Client: My target is a bacteriophage lysin domain-containing protein from Ruoffia, possibly just one domain of it.

Target sequence: MASRTAVIQWYLDHEGKVTYAKSKEKRCGPDSYDSASAMFSALIAGRFLPYGSGLGSMSLLLQLDNVLLHEIKRNEIQAGDIFIAGFKRKHLSEHAYTGVALDFHNVIYCIEDADGIIRTTNHGWSSRSVKWYRLAEPIDTDFKPRKFISGKTVFVR

Starting binder, 89 residues: MTKKEKKKLKKYLKEARKELKKAAKKEFKDKEIQKEFLDINLKFAKFNFLFFKKAGGIEKNPGFLLESIKESIDSKLKHFKAYLKEEKK

Structure prediction before any mutation:
Amino acid sequence: MASRTAVIQWYLDHEGKVTYAKSKEKRCGPDSYDSASAMFSALIAGRFLPYGSGLGSMSLLLQLDNVLLHEIKRNEIQAGDIFIAGFKRKHLSEHAYTGVALDFHNVIYCIEDADGIIRTTNHGWSSRSVKWYRLAEPIDTDFKPRKFISGKTVFVR
Amino acid sequence: MTKKEKKKLKKYLKEARKELKKAAKKEFKDKEIQKEFLDINLKFAKFNFLFFKKAGGIEKNPGFLLESIKESIDSKLKHFKAYLKEEKK
């Protein structure tokens, strides 16, 4: 069953414990993540993505729009909503990043400038460069995800 | 699943197998290791298809699943190597 709380909890569990890295060797954990790989890890932990999805890029994350990501207005932000930032016009810049809302004002995210996962406020964030999304409601699944629970079983590190 | 959906799954798995096999051959010399990597990740590919079918994702973004495999090769290899290390204990 999908859980927004588990998405948040993944970030909380890794806050202050991982560094930022975008290299192929390091970006997919367990010691380092980039902004996208952290989000994919959290979405898998929250069961919004199945384990075998892999840890993709910011571009791949944006392709979940209208599948798992439902765009919302900034005034609708709730805990567990996610953002994608770093748009230049309609495209993601090379400095694009993502994170999850802890509440209306606060987010947690993996970012290069902090060399890891930190909390910050969304004060002053531009609606031109940042978009907010609600994760789709849990899908009723016939699958038994115990083999696919992120980080605990056969294939997640 | 409908007959049309089964055809889409078979086509997707054929394409996924091609990408995963290419990655396995490049990364591993041992054919049994290559086969295990392939078998494991094709099971995940099937599961991911079924998951996204229920979410309506196949129709909304028909290229997503294959692109996900291509972009995630490195993480799949890393997770598999970690899996191999745990089996050795």

What is the site like?

Consultant: It is mostly loops, including target F48 to S57, beside a hydrophobic patch of L60, L64, V67 and L68. The binder meets it with its second and third helices and their connecting loop. All structures and binding changes here are computed, not measured.

Client: Binder L50 packs against target F143, while binder K60 touches target V67 and hydrogen-bonds to N66's backbone. Does L50Q/K60R leave predicted binding unchanged?

Consultant: No, it goes down, and no reliable pose emerges. Glutamine may suit an aromatic neighbor less than leucine, but either swap could be responsible.

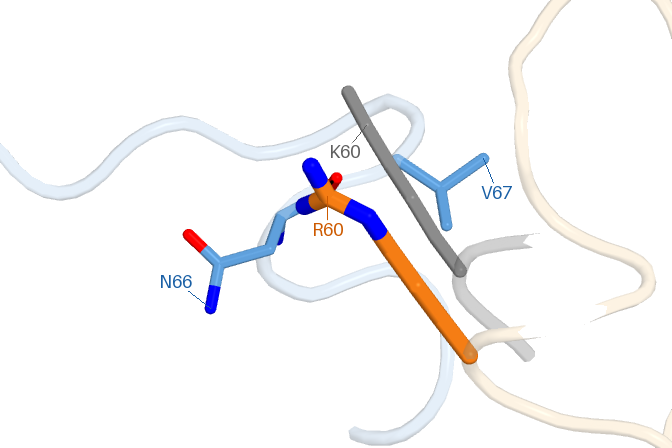
K60R near target N66 and V67, with the old side chain gray, the new one orange and target residues blue. Here and below, any dashes link polar atoms that lie close in one sampled model; only those that persist from model to model count as bonds in the text.

Client: Binder F51 rests against target F48, P50 and T141. Does F51H hurt or help?

Consultant: It hurts predicted binding and leaves the pose uncertain. A smaller, more polar ring probably gives up hydrophobic packing in this setting.

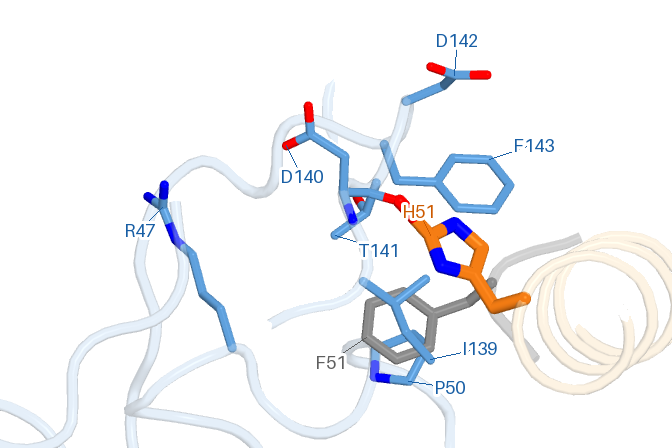
F51H near target P50, T141 and F143.

Client: Binder F47 lies against target P50 and F143. Is F47Q/F51H an improvement?

Consultant: Yes, a predicted improvement, and it becomes the current lead. Binder Q47 only grazes target Y51 and F143, while H51 packs against target P50 and hydrogen-bonds to F48's backbone. Since F51H alone hurts, glutamine may let the histidine settle, though F47Q is untested by itself.

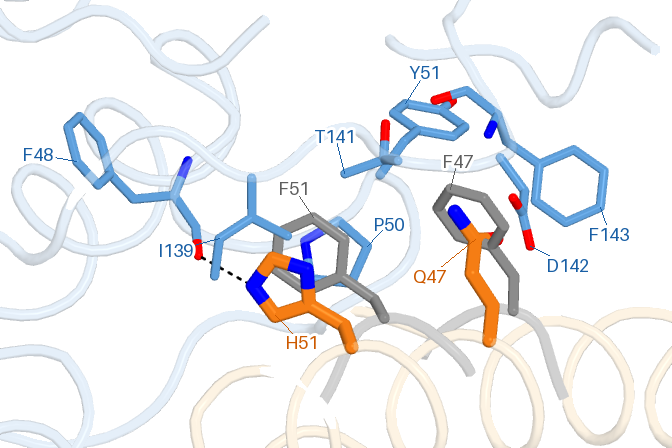
F47Q/F51H near target F48, P50, Y51 and F143.

Client: Binder N61 hydrogen-bonds to target Q63's backbone, and binder Y83 has no lasting contact. Does N61G/Y83P retain, exceed or fall short of the current lead's binding?

Consultant: It is predicted to fall far short, with no dependable pose. Glycine may loosen the loop, and proline may disrupt the third helix.

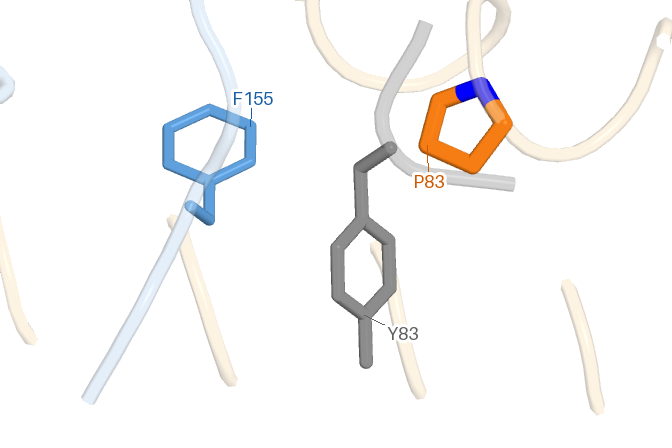
Y83P overlaid on the earlier design's pose, near target F155.

Client: Binder K60 still meets target N66 and V67, and binder Y83 remains loose. Does K60E/Y83F leave binding unchanged?

Consultant: No, predicted binding drops sharply and the pose is unresolved. I suspect the charge reversal at a contact residue over the lost hydroxyl, but this step cannot separate them.

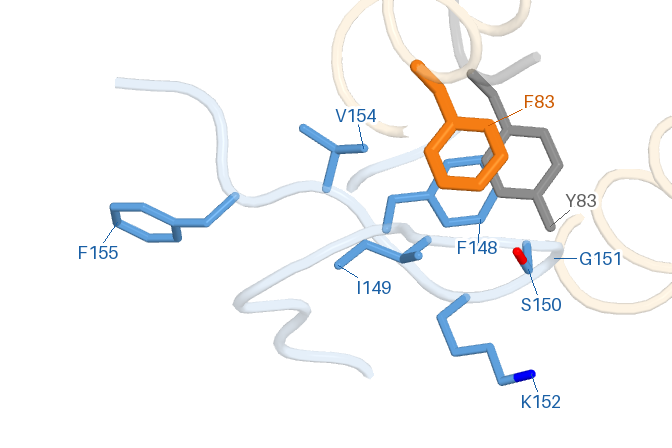
Y83F near target F148, K152 and F155.

Client: Binder H79 has no steady partner in the current lead. Does H79I hurt or help?

Consultant: It hurts, according to the prediction. Isoleucine finds no partner either, so the contacts don't explain the loss.

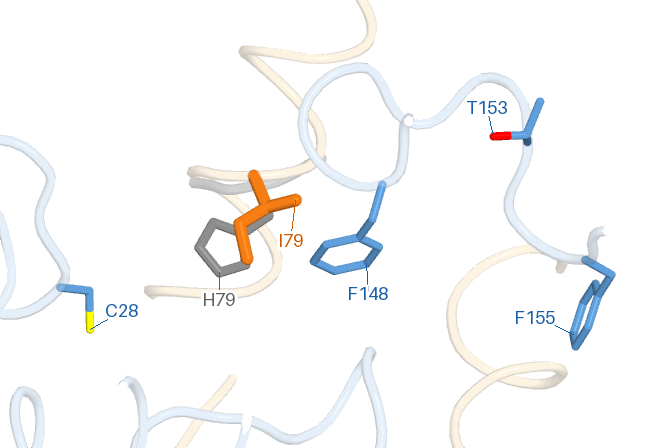
H79I near target C28, F148 and F155.

Client: Binder K54 just brushes target I139 and D140. Is K54A an improvement?

Consultant: No, predicted binding is about the same, so the current lead stands. Binder A54 packs against target D140, and binder E86 gains a salt bridge with target K152. The lysine seems dispensable here.

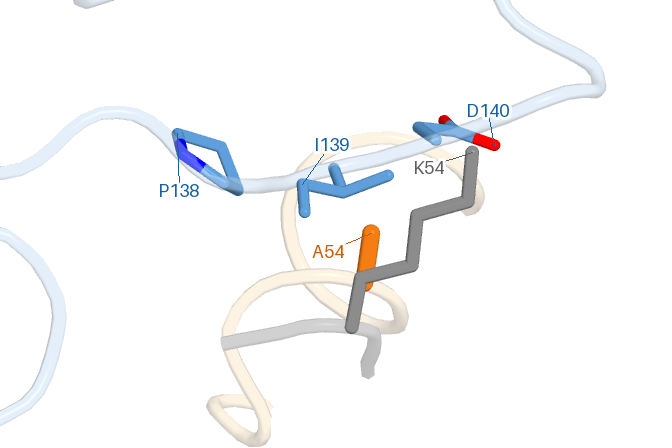
K54A near target P138, I139 and D140.

Client: Binder S75 nestles against target C28 and L55, hydrogen-bonding to the latter's backbone. Binder E86 has no stable contact. How does S75K/E86H compare with the current lead?

Consultant: It falls far short in prediction, and cannot be placed with confidence. Lysine may be too long for the serine's niche, though E86H could contribute.

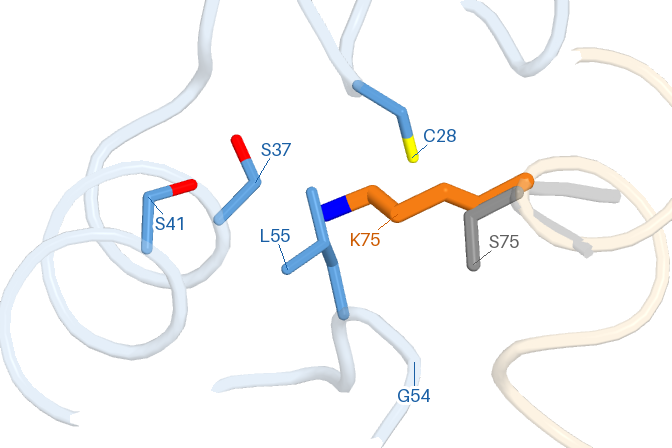
S75K overlaid on the earlier design's pose, near target C28, G54 and L55.

Client: Binder A55 hardly reaches target V67 and L68. Does A55L leave binding unchanged?

Consultant: No, predicted binding rises greatly, making this the current lead. Leucine packs against both residues, and binder K54 gains a hydrogen bond to target D140's backbone. The longer hydrophobic side chain likely fills space that alanine leaves empty.

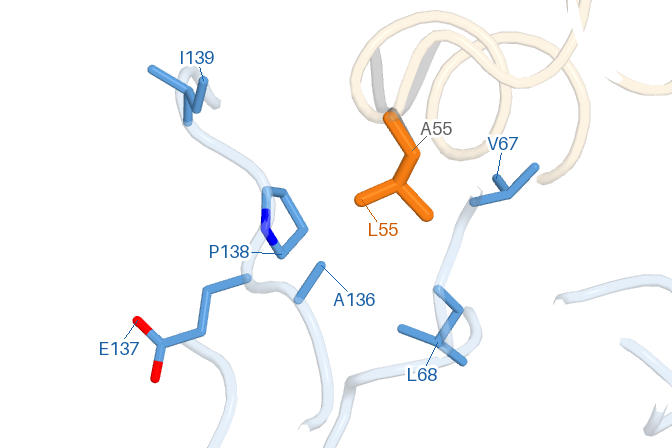
A55L near target V67, L68 and I139.

Client: Binder F44 lies on target Y51 and G52, and binder L55 on target V67 and L68. Does F44L/L55V hurt or help?

Consultant: It hurts predicted binding badly. Binder L44 keeps only target G52, and V55 only target L68, although binder F52 picks up target L64. Both smaller side chains lose a partner, so either may be costly.

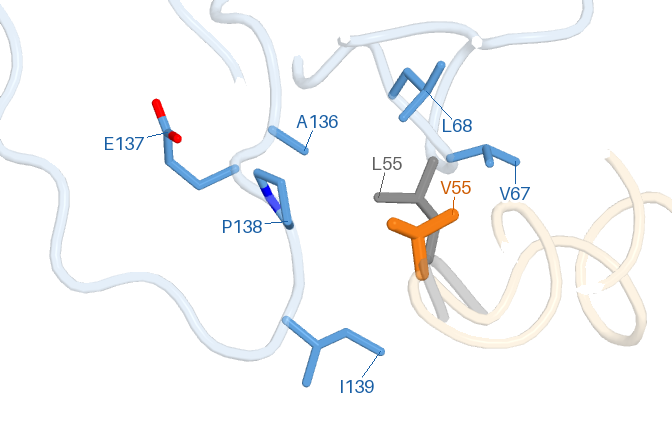
L55V near target V67, L68 and I139.

Client: Binder H51 bonds to target F48's backbone and touches P50, while binder S75 meets target C28 and L55. Is H51V/S75I an improvement?

Consultant: No, a large predicted regression. Binder V51 keeps target P50 and I75 keeps target C28, but both backbone hydrogen bonds vanish, plausibly because neither side chain can form them. Binder K54 also loses target D140, and binder L55 shifts from target L68 toward I139.

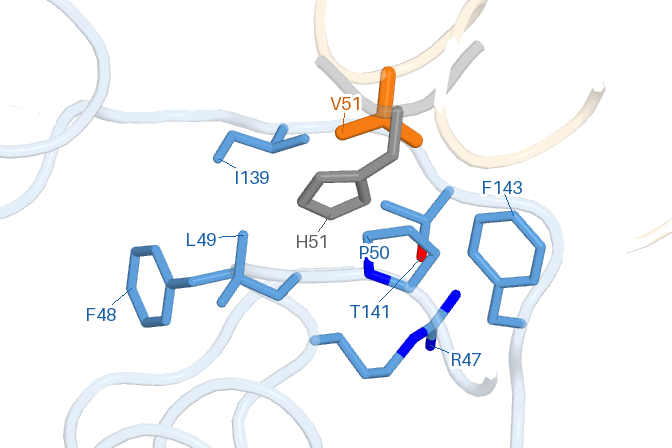
H51V near target F48, L49 and P50.

Client: Binder L55 covers target V67 and L68, and binder D74 leans on target K24. Does L55V/D74E match the current lead?

Consultant: It falls far short, as modelled. Binder E74 keeps target K24, but V55 again misses target V67, and binder K54 loses its bond to target D140. The repeat suggests valine is too short, though it is never tested alone.

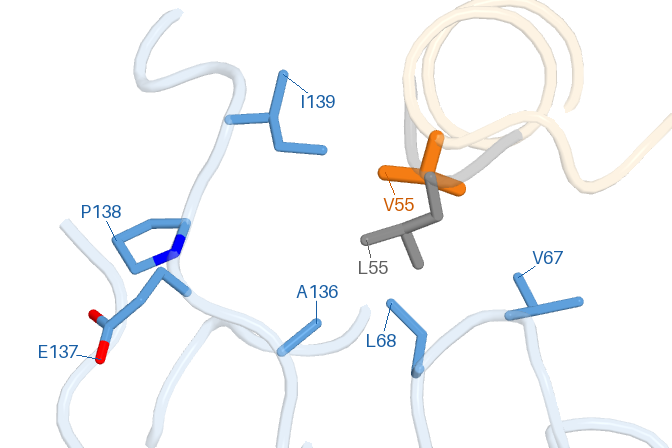
L55V near target V67, L68 and A136.

Client: Binder E71 hydrogen-bonds to target S57's side chain and backbone, and packs against L60. Does E71L leave binding unchanged?

Consultant: No, predicted binding plunges, with no trustworthy pose. Leucine cannot accept those hydrogen bonds, which suggests they anchor the third helix.

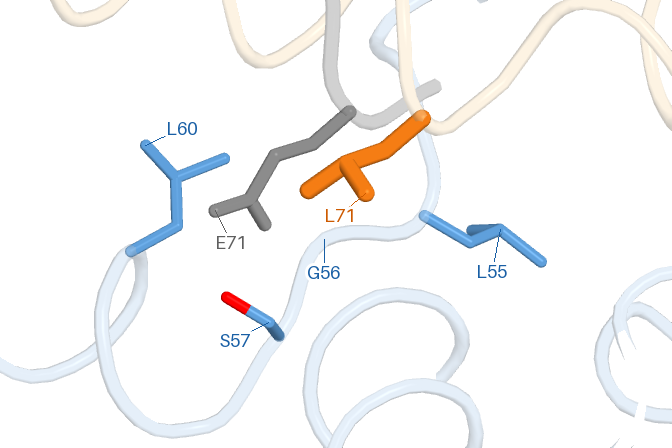
E71L near target G56, S57 and L60.

Client: With binder L55 on target V67 and L68, and binder E71 on target S57 and L60, does L55M/E71N hurt or help?

Consultant: It hurts greatly in prediction, and the placement is uncertain. Asparagine is polar but may lack glutamate's reach and charge. Methionine's share is unknown.

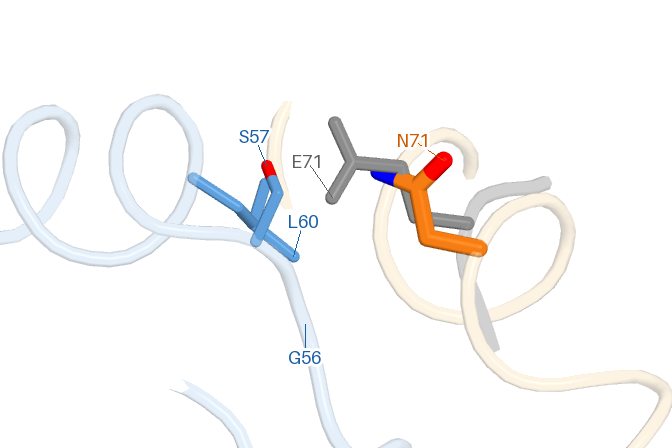
E71N near target G56, S57 and L60.

Client: At those same contacts, is L55K/E71G an improvement?

Consultant: No, a large predicted regression without a settled pose. Lysine brings charge to a hydrophobic patch, and glycine removes the side chain that binds target S57. Either could suffice.

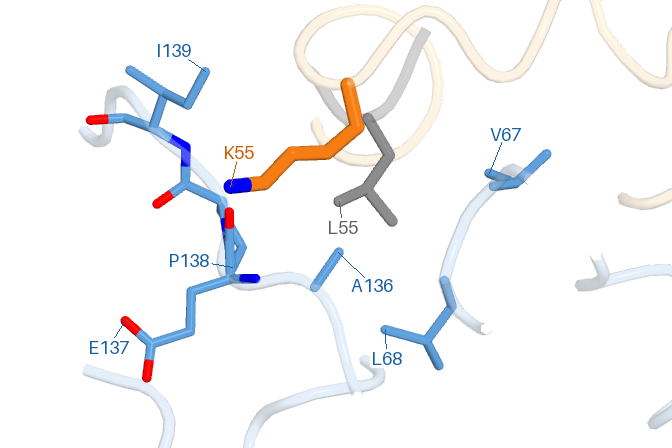
L55K overlaid on the earlier design's pose, near target V67 and L68.

Client: Binder N48 only skims target P50 and S53. Does N48V retain, exceed or fall short of the current lead's binding?

Consultant: It roughly retains predicted binding and is not carried forward. Valine packs against both residues, binder Q47 gains target F143, and binder H51 and L55 reach target I139. Extra contacts need not bring a gain.

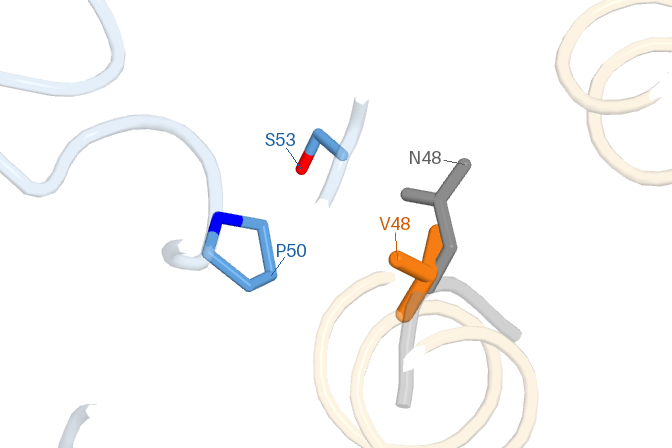
N48V near target P50 and S53.

Client: Binder F44 sits on target Y51 and G52, and binder F52 on target V67. Does F44Y/F52M leave binding unchanged?

Consultant: No, predicted binding goes down. Binder Y44 keeps both partners, but M52 trades target V67 for L64. Binder K54 exchanges its backbone bond with target D140 for a salt bridge. Losing the ring against V67 may matter, though the added hydroxyl could too.

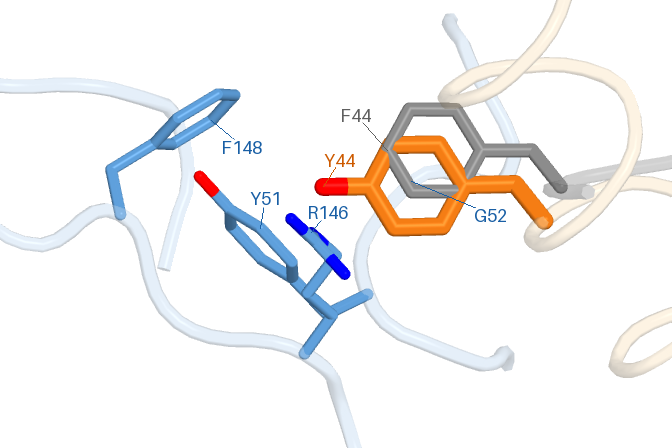
F44Y near target Y51, G52 and F148.

Client: Binder F64 packs against target L60, Q63 and L64, and binder K76 hydrogen-bonds to target G52's backbone. Does F64Y/K76H hurt or help?

Consultant: It helps predicted binding and becomes the current lead. Binder Y64 keeps the same partners, H76 only grazes target G52, S53 and G54, and binder E71 loses its packing on target L60. The contacts don't explain the gain, and neither swap can be credited alone.

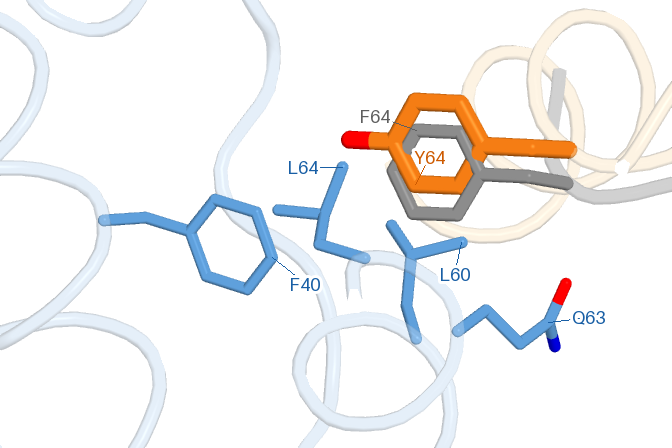
F64Y near target L60, Q63 and L64.

Client: Which design is best overall?

Consultant: That one, carrying F47Q/F51H/A55L/F64Y/K76H. It has a confidently modelled interface and is predicted to bind far better than the start.

Final sequence: MTKKEKKKLKKYLKEARKELKKAAKKEFKDKEIQKEFLDINLKFAKQNFLHFKKLGGIEKNPGYLLESIKESIDSHLKHFKAYLKEEKK

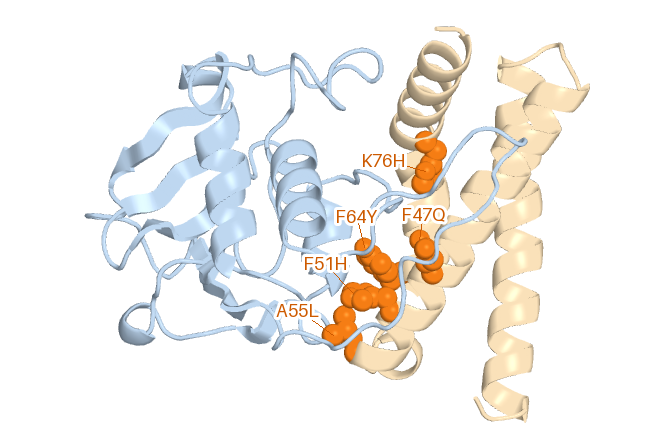
The final complex, with the target pale blue, the binder pale orange and side chains that differ from the start as orange spheres.

Client: What does this target want from a binder?

Consultant: The predictions favor hydrophobic packing flanked by hydrogen bonds to the target's loops. The clearest single-swap evidence supports binder L55 against target V67 and L68, and binder E71 bonding to target S57.

With less certainty, they favor aromatic rings at binder 44, 52 and 64, facing target Y51, V67 and L60 respectively. Binder Q47 and H51 work as a pair, bonding to the backbone of target Y51 and F48 in the final model. Binder K60 and N61 hold the backbone of target N66 and Q63, and small, polar binder S75 fits against target C28 and L55. Binder 48 tolerates valine, and 54 alanine.

The predictions disfavor F51H alone, H79I and replacing binder E71. From paired swaps, they also caution against short or charged side chains at binder 55, bulk at 75, an acid at 60 and proline in the third helix.